Client: The target is an Acyl-CoA N-acyltransferase from Pleosporales, an order of fungi; the stretch here may be one domain of it. Its sequence is: MAPKILPGDTISTTPAPYPSKIIRLTGRHAIIVGISTDHAADMYAATSGPSNEHVFTYMFDGPYSSVDEYAKTIETQAADNVSIFYSVLLNNGQETAVGRMALFNIAPQNRSIEAGSILFSPRLQKTAAATEAHYMLAKYVFELGYGRYEWKCNSLNHASKRAADRLGFTYEGLFRQHMVQKGTSRDTWWGSMLNWEWEDENGEGIKRGFETWLDRSNFDEHGRQRKKLEECRKVK
Client: The binder is an 83-residue minibinder, and it starts as: SSSSSDAADRLQSEVVELGGLRVVVKKYPLGPDKIVYVARIISKDPEIAQLKLKIKLIEKDPENGRYKFLVTNAAGDEIEVEL

This is the structural model for those sequences.
């Protein structure tokens, strides 16, 4: 259990370990593994064409005109030793890759880390697998010993801001004219989730909220959630 | 669970055994003359799951939507898969 950390509190100087490319985080609905060119066919199928390729609007990469083009990007992502890229697979027997997540701005000495490069195909969006993938990656980084988990997005990406709020990230600020993205000016929305907020068992604990929401009892016979994720964080 | 997407996955893929490991083989017919395919290992051990396979299209029947693949592991074990 991680106690609340106040400014000026003495804290261990032991750095958090660097995340691994070689992992398998297995949930009931989703599996997170290191990204591989073997996922390119699945990802291209899930994100190509007029119904699907809008998922790239706020990404630095894509859309892609062929699986070979996508595979070249994935090869670069898999070889990156600074940022760590993962695929989200459905736990459906075929392990179809339907999304990407990454860990960016990895700062072991500061125990801070960013969730980035999140690309969920329409097939993954608004599913229990999507929420479970976010749970598993957050759990992984906090279990490694990170104290601060960041979410950053283009300020025009309102879906991402709503997702951050739903997932329990706290808004910290807007960085005006922060960067250039695909030829346009980007203001960047900044949010964070802290280890003691994740681990809180007595208040609105984020980990407990995810686990309550994902429990079988939170879904009716049609697969619809009984309580929203935000509601599952509240103590009775 | 998604019904139509899961059904499409089962029509486009098959899980087989090769050299004592589970392997998924997938096809994506993306147009009249476009077929993309892949084989990869399914394993709870992430080091085993990252091992590479070779896959080769050895027969095609696009009119009937049937394709035959040869999958080879590093040890030289082979299996033919028809999708």
């Amino acid at each position: 259990m991680a106690p609340k950390i106040l400014p000026g509190d003495t804290i261990s100087t032991t750095p958090a370990p660097y995340p691994s490319k070689i992992i398998r985080l297995t949930g009931r609905h989703a599996i997170i593994v290191g990204i591989s060119t073997d996922h390119a066919a699945d990802m291209y199928a899930a994100t190509s064409g007029p119904s699907n390729e809008h998922v790239f609007t706020y990404m630095f990469d894509g859309p892609y005109s062929s699986v070979d083009e996508y595979a070249k990007t994935i090869e670069t992502q898999a070889a990156d030793n600074v940022s760590i890229f993962y695929s989200v697979l459905l736990n459906n027997g075929q392990e179809t890759a339907v999304g990407r997540m990454a860990l960016f701005n990895i700062a072991p000495q500061n125990r801070s880390i960013e969730a980035g490069s999140i690309l969920f195909s329409p097939r993954l969006q608004k599913t229990a697998a999507a929420t479970e993938a976010h749970y598993m990656l957050a759990k992984y980084v906090f279990e490694l010993g990170y104290g601060r988990y960041e979410w950053k997005c283009n300020s025009l990406n309102h879906a991402s801001k709503r997702a951050a709020d739903r997932l329990g990230f706290t808004y910290e600020g807007l960085f005006r004219q922060h960067m250039v993205q695909k030829g346009t000016s980007r203001d960047t929305w900044w949010g964070s989730m802290l280890n003691w907020e994740w681990e809180d068992e007595n208040g609105e604990g984020i980990k407990r909220g995810f686990e309550t929401w994902l429990d079988r009892s939170n879904f009716d016979e049609h697969g619809r959630q009984r309580k929203k994720l935000e509601e599952c964080r509240k103590v009775k | 669970s998604s019904s139509s997407s899961d059904a499409a996955d089962r029509l486009q893929s098959e899980v087989v055994e090769l050299g004592g490991l589970r392997v998924v083989v997938k096809k994506y017919p993306l147009g009249p003359d476009k077929i993309v395919y892949v084989a990869r290992i399914i394993s709870k051990d992430p080091e085993i799951a990252q091992l590479k396979l070779k896959i080769k299209l050895i027969e095609k029947d696009p009119e009937n939507g049937r394709y035959k693949f040869l999958v080879t592991n590093a040890a030289g074990d082979e299996i033919e898969v028809e999708l």
Client: Where on the target does it sit?

Consultant: Mostly on the helical stretch from Asp38 to Ala46 of the target, with loops around it: Ile22 to Arg24 on one side, Gly93 to Thr96 on another, and Arg123 further off. The site mixes acidic Asp38 and Asp42, basic Arg24 and Arg123, and greasy patches at Ile22, Ala41 and Ala45. The binder's second and third strands cover the middle, its first loop reaches toward Arg123, and its helix rests near Ile22. Structures and outcomes alike come from computer modelling; nothing here has been measured at the bench.

Client: The first step makes two changes: serine in place of Asp9, in the first loop, and tyrosine in place of Lys26, on the second strand. How does this variant compare with the starting design in affinity?

Consultant: It is predicted to fall far short of it, so the starting design remains the incumbent. Asp9 hydrogen-bonds to the target's Asn92 and Thr96 and pairs with Arg123. Lys26 has a salt bridge to Asp42 and hydrogen bonds to Thr96 and the backbone of Gln94. The variant has no reliable modelled placement, so its new contacts can't be read. Tyrosine's lack of positive charge may matter beside Asp42, but the two changes can't be separated.

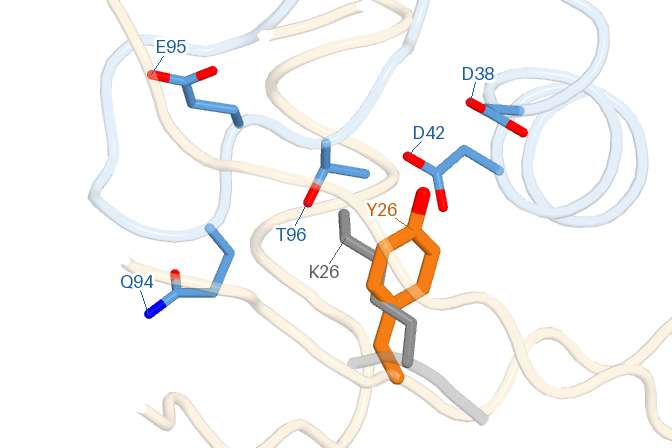
Tyrosine in place of Lys26, laid onto the earlier design's pose, with the target's Asp38, Asp42, Gln94, Glu95 and Thr96; old side chain gray, new one orange, target residues blue. Only one of the repeated predictions is pictured each time, with dashes for its possible hydrogen bonds; a bond that most other predictions lack is treated as absent in the text.

Client: The next step puts glutamate in place of Leu11, in the first loop, and glutamate in place of Lys44, in the loop before the helix. Is an increase in affinity expected?

Consultant: Yes, a plain increase is predicted, and both changes carry forward in the new incumbent. Lys44 only grazes the target's Arg24, whereas Glu44 forms a salt bridge with it. Swapping a like charge for an opposite one is a likely reason. Residue 11 has no lasting contact with the target before or after, though its share remains untested.

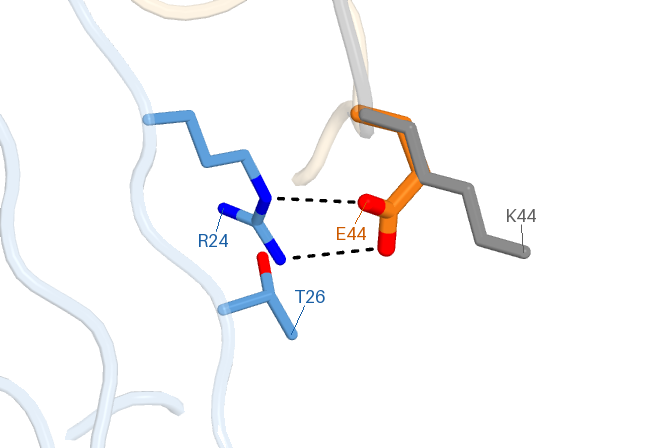
Glutamate in place of Lys44, with the target's Arg24 and Thr26.

Client: Now phenylalanine in place of Tyr28, mid-strand, with leucine in place of Ile42, in a loop. Do these changes weaken the interaction?

Consultant: Yes, the model predicts a much weaker interaction, and the incumbent stays. Phe28 still lies against the target's Ala41, Asp42 and Ala45, but tyrosine's hydrogen bond to Asp42 is gone. Leu42 keeps its predecessor's contact with Glu95. Losing the polar hydroxyl probably hurts, although the leucine can't be ruled out as a contributor.

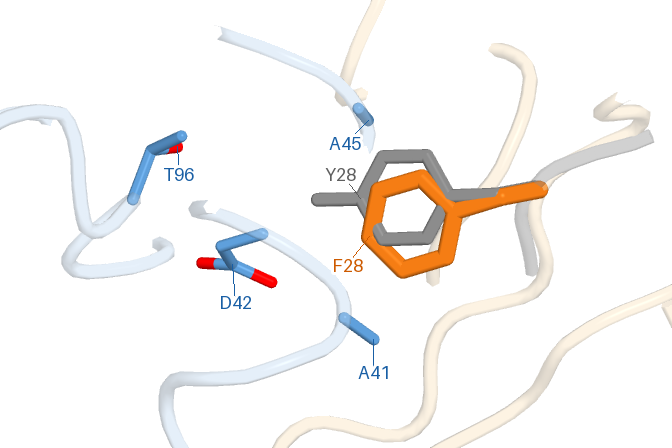
Phenylalanine in place of Tyr28, with the target's Ala41, Asp42, Ala45 and Thr96.

Client: This step uses aspartate in place of Ser2, near the start of the chain, and leucine in place of Tyr28. Do they affect how the binder binds?

Consultant: They seem to: binding is predicted to weaken greatly, so the incumbent is unchanged. Ser2 has no lasting contact with the target, while Tyr28 has its hydrogen bond to Asp42 and its contacts with Ala41 and Ala45. The model finds no dependable placement for this variant. Leucine can't make tyrosine's side-chain hydrogen bond, a possible reason, but the pair is tested together.

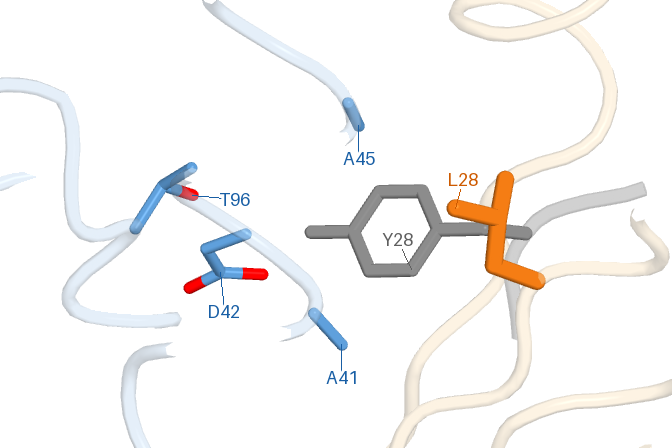
Leucine in place of Tyr28, with the target's Ala41, Asp42, Ala45 and Thr96.

Client: Next come phenylalanine in place of Glu14, on the first strand, and glutamine in place of Leu30, on the second. Is binding higher or lower?

Consultant: Lower, by prediction, and the incumbent stands. Leu30 sits against the target's Tyr44; Gln30 merely grazes Tyr44 and Val67. Residue 14 makes no lasting contact either way. Nearby, Val36 and Val38 lose their contacts with Ala41. A polar side chain probably suits this greasy spot less well than leucine, though the phenylalanine may also play a part.

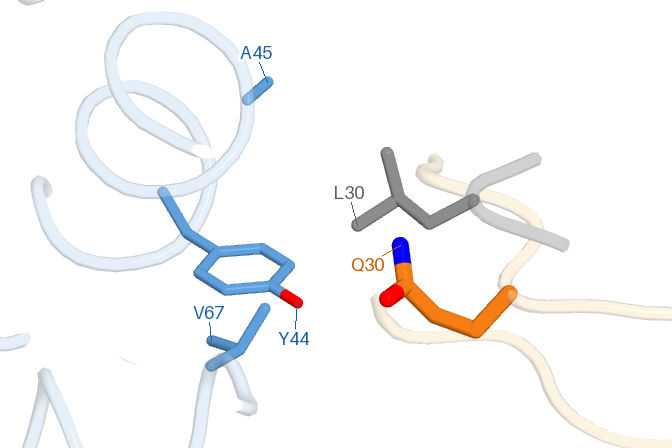
Glutamine in place of Leu30, with the target's Tyr44, Ala45 and Val67.

Client: Consider aspartate in place of Ser43, in the loop, together with glycine in place of Pro46, at the start of the helix. How does that variant compare with the incumbent?

Consultant: It is expected to bind far less well, and the incumbent is kept. Ser43 uses its backbone to hydrogen-bond to the target's Arg24, and Pro46 rests against Ile22, Ile23 and Arg24. The variant's placement is too uncertain to read. Glycine has no side chain to cover those isoleucines, which may explain part of the loss; the aspartate's share is unknown.

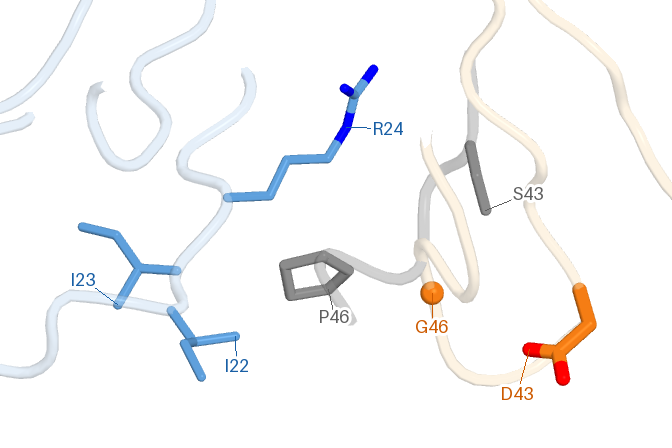
Glycine in place of Pro46 and aspartate in place of Ser43, laid onto the earlier design's pose, with the target's Ile22, Ile23 and Arg24.

Client: Glutamate in place of Asp9 and lysine in place of Arg40, on the third strand, keep the charges. Is affinity expected to rise?

Consultant: No; essentially no change is predicted, and neither change is adopted. Glu9 loses aspartate's contacts with the target's Asn92, Thr96 and Arg123. Lys40 gives up the salt bridge to Asp42 but still touches Asp38 and hydrogen-bonds to the backbone of Glu95. Small gains elsewhere, such as Lys34 hydrogen-bonding to Tyr44, may offset the losses.

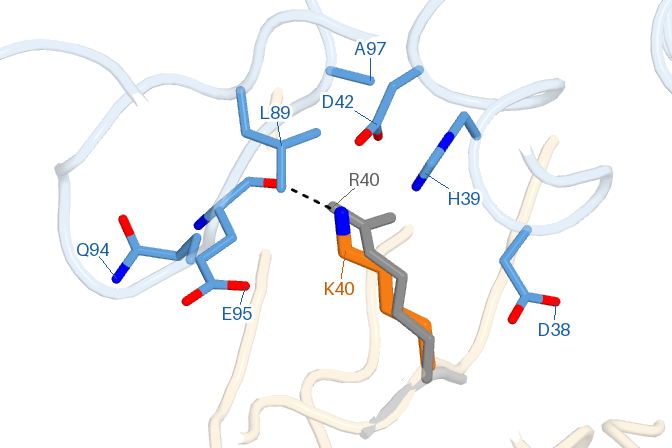
Lysine in place of Arg40, with the target's Asp38, His39, Asp42, Leu89, Gln94, Glu95 and Ala97.

Client: A single change follows: isoleucine in place of Val15, on the first strand. Does it weaken the interaction?

Consultant: No, the interaction is predicted to tighten, and Ile15 joins the incumbent. Valine grazes the target's Gly93; isoleucine grazes both Gly93 and Gln94. Its slightly larger greasy side chain may help, but such light contacts don't fully explain the gain.

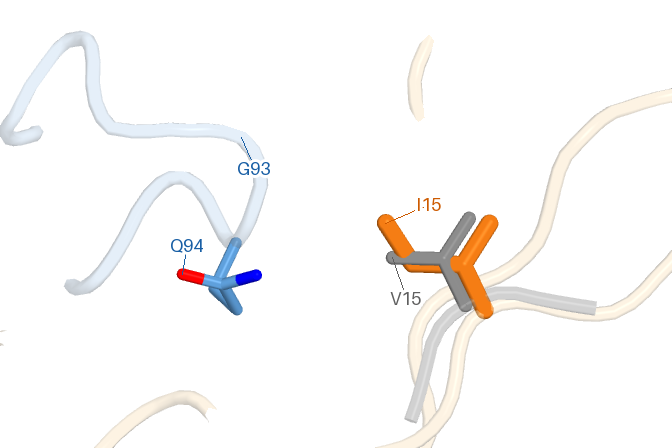
Isoleucine in place of Val15, with the target's Gly93 and Gln94.

Client: What about alanine in place of Val38, on the third strand? Does it affect binding?

Consultant: It doesn't appear to, according to the model, so the incumbent keeps its valine. Val38 sits against the target's Asp38 and Ala41, and Ala38 has only slight contact with the same two. The smaller side chain covers less, yet that loss seems to cost little here.

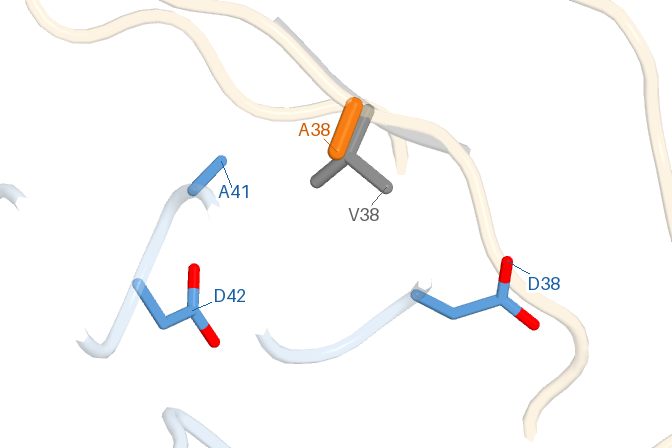
Alanine in place of Val38, with the target's Asp38, Ala41 and Asp42.

Client: This step places histidine at two positions, in place of Ile15 and in place of Ile42. Is binding higher or lower?

Consultant: Lower, the model predicts, and both isoleucines stay in the incumbent. His15 gains a hydrogen bond to the backbone of the target's Gly93 and touches Gln94 more fully. His42 still lies against Glu95. Ser43, however, loses its backbone hydrogen bond to Arg24, which may contribute. The new contacts alone would not suggest a loss, and the two histidines can't be told apart.

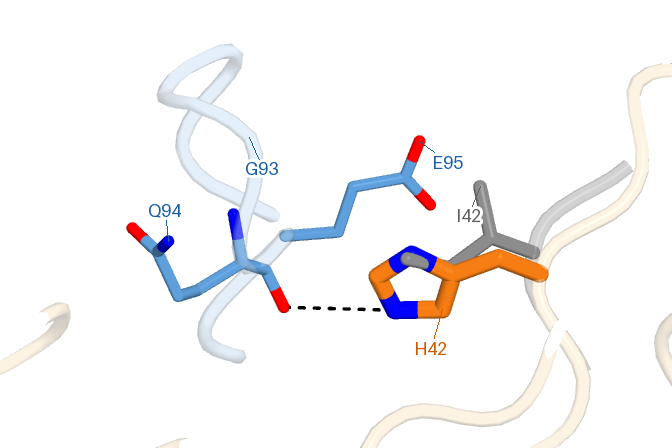
Histidine in place of Ile42, with the target's Gly93, Gln94 and Glu95.

Client: Take valine in place of Asp6, in the first loop, with asparagine in place of Ile42. How does this variant's affinity compare with the incumbent's?

Consultant: It is predicted to be far weaker, so the incumbent holds. Asp6 forms a salt bridge with the target's Arg123; Val6 has no lasting contact. Ser5 also loses its contacts with Arg123. Asn42 stays against Glu95 and adds a hydrogen bond to the backbone of Gly93. Replacing a charged side chain with a greasy one at residue 6 is a plausible cause, but not an isolated one.

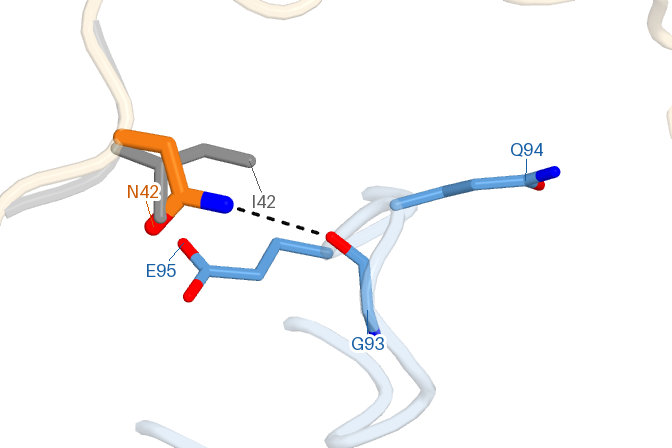
Asparagine in place of Ile42, with the target's Gly93, Gln94 and Glu95.

Client: Leucine in place of Tyr28 returns, this time alone. Is it expected to increase affinity?

Consultant: No; a large decrease is predicted, and Tyr28 remains in the incumbent. Leu28 still rests against the target's Ala41 and Ala45, but loses both the contact and the hydrogen bond with Asp42. With no second change to blame, leucine itself is the problem in the model, probably because it lacks tyrosine's polar hydroxyl.

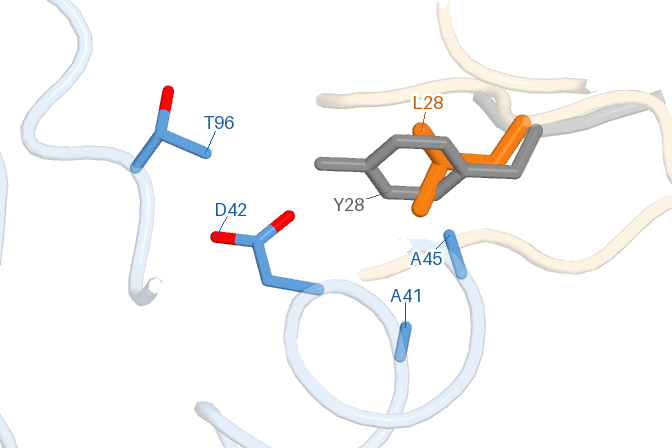
Leucine in place of Tyr28, as a single change, with the target's Ala41, Asp42, Ala45 and Thr96.

Client: Glutamate in place of Ser43 is also tried alone. Does it weaken the interaction?

Consultant: Yes, it is predicted to weaken it, and Ser43 is retained. The serine's backbone hydrogen bond to the target's Arg24 disappears, and Glu43 only grazes that arginine. An opposite charge nearby evidently doesn't make up for the loss in the model, and the missing hydrogen bond is a likely reason.

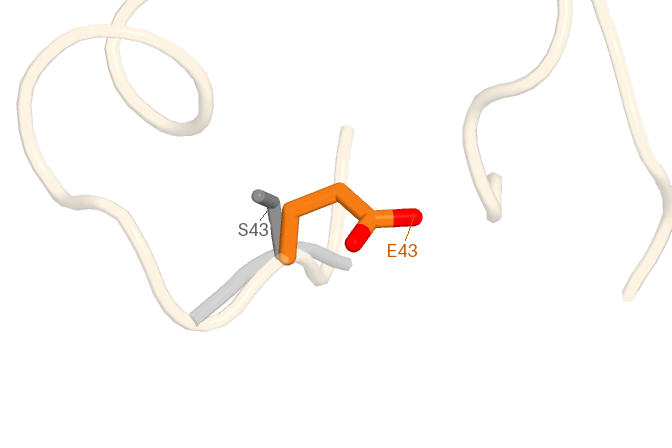
Glutamate in place of Ser43, with no target residue close enough to be drawn.

Client: Now serine in place of Lys26 and isoleucine in place of Glu47, on the helix. Do they affect binding?

Consultant: They seem to: a large weakening is predicted, and the incumbent stays put. Lys26 has its salt bridge to the target's Asp42 and hydrogen bonds at Gln94 and Thr96, while Glu47 rests against Ile22. No trustworthy placement emerges for the variant. Serine is short and uncharged, so it can't replace lysine's salt bridge, a likely factor, though isoleucine's effect is not separated.

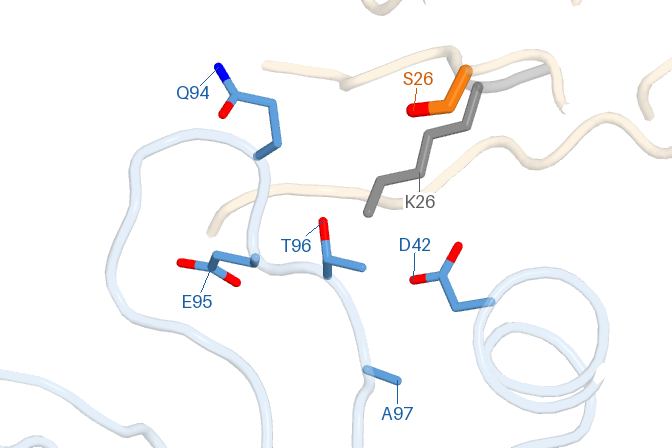
Serine in place of Lys26, laid onto the earlier design's pose, with the target's Asp42, Gln94, Glu95, Thr96 and Ala97.

Client: Glutamine in place of Glu44 comes with aspartate in place of Leu51, in the loop after the helix. Is binding higher or lower?

Consultant: Neither; it is predicted to be essentially the same, and the incumbent is unchanged. Gln44 swaps the salt bridge with the target's Arg24 for a hydrogen bond. Residue 51 only grazes Asp38 before and after. A polar partner for Arg24 may be enough at residue 44.

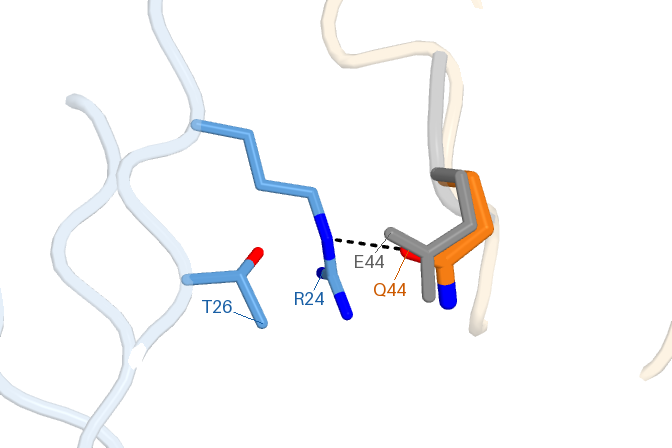
Glutamine in place of Glu44, with the target's Arg24 and Thr26.

Client: Two neighbours in the first loop change together: proline in place of Ala7 and valine in place of Ala8. How does the variant compare with the incumbent?

Consultant: It is predicted to bind better, and both changes carry forward. Neither alanine has lasting contact with the target. Pro7 lies against Ala45; Val8 covers Ala45 and Ala46 and shares a backbone-to-backbone hydrogen bond with Ala45. Asp6 trades its salt bridge with Arg123 for hydrogen bonds to Ser51 and Asn52. The larger greasy side chains probably suit the alanines, though their separate shares are unknown.

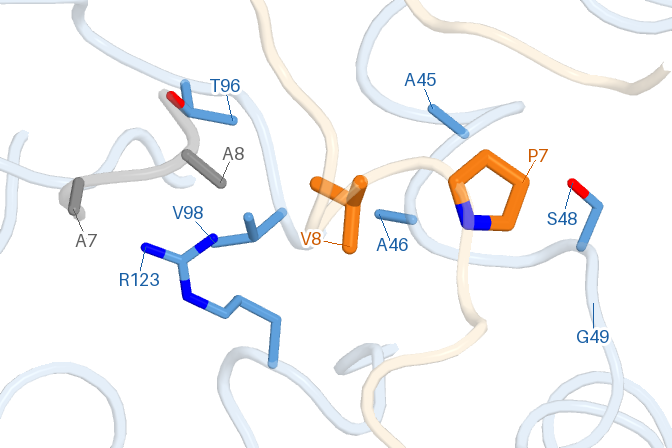
Valine in place of Ala8 and proline in place of Ala7, with the old binder laid onto the new pose and the target's Ala45, Ala46, Ser48, Gly49, Thr96, Val98 and Arg123.

Client: Aspartate in place of Glu44 is paired with phenylalanine in place of Leu51. Is affinity expected to increase?

Consultant: No; no real change is predicted, and neither change is taken up. Asp44 keeps the salt bridge with the target's Arg24, and Phe51, like leucine, only grazes Asp38. Keeping the negative charge at residue 44 fits the level result.

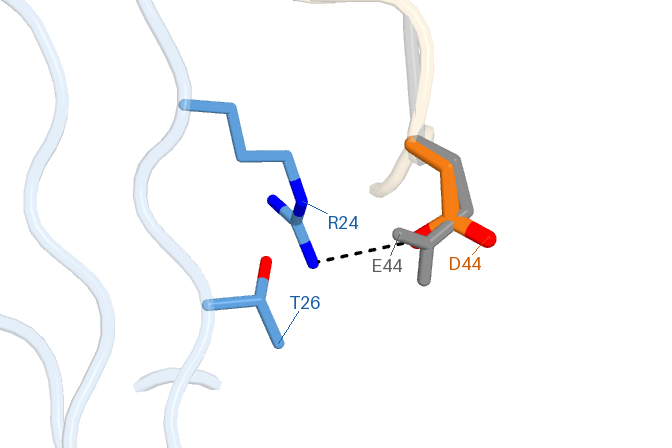
Aspartate in place of Glu44, with the target's Arg24 and Thr26.

Client: Which design is the overall best?

Consultant: The incumbent from the proline and valine step, predicted to bind far better than the start. It carries Pro7, Val8, Glu11, Ile15 and Glu44, and reads: SSSSSDPVDREQSEIVELGGLRVVVKKYPLGPDKIVYVARIISEDPEIAQLKLKIKLIEKDPENGRYKFLVTNAAGDEIEVEL

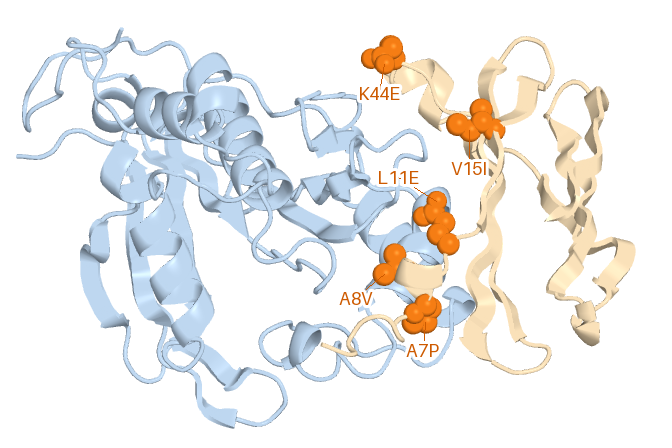
The whole final complex, target pale blue and binder pale orange, with the side chains that differ from the start as orange spheres.

Client: What, then, does this target want from a binder?

Consultant: At the centre, the predictions favor tyrosine at residue 28, touching the target's Ala41 and Ala45 while hydrogen-bonding to Asp42; leucine alone fails badly there. They also favor a long, positive lysine at residue 26 for Asp42, although both replacements came with other changes. Leucine at residue 30 looks better than glutamine beside Tyr44, with similar doubt. Residues 38 and 40 seem more tolerant.

At the edges, small greasy side chains at residues 7 and 8 suit Ala45 and Ala46, and isoleucine at residue 15 is favored near Gly93 and Gln94. For Arg24, a negative or polar side chain works at residue 44, while Ser43 is best left alone to keep its backbone hydrogen bond. Pro46 probably helps cover Ile22 and Ile23, and Asp6 is probably worth keeping polar. What to avoid, then, is removing the polar groups that meet Asp42, or assuming that any negative charge near Arg24 will help.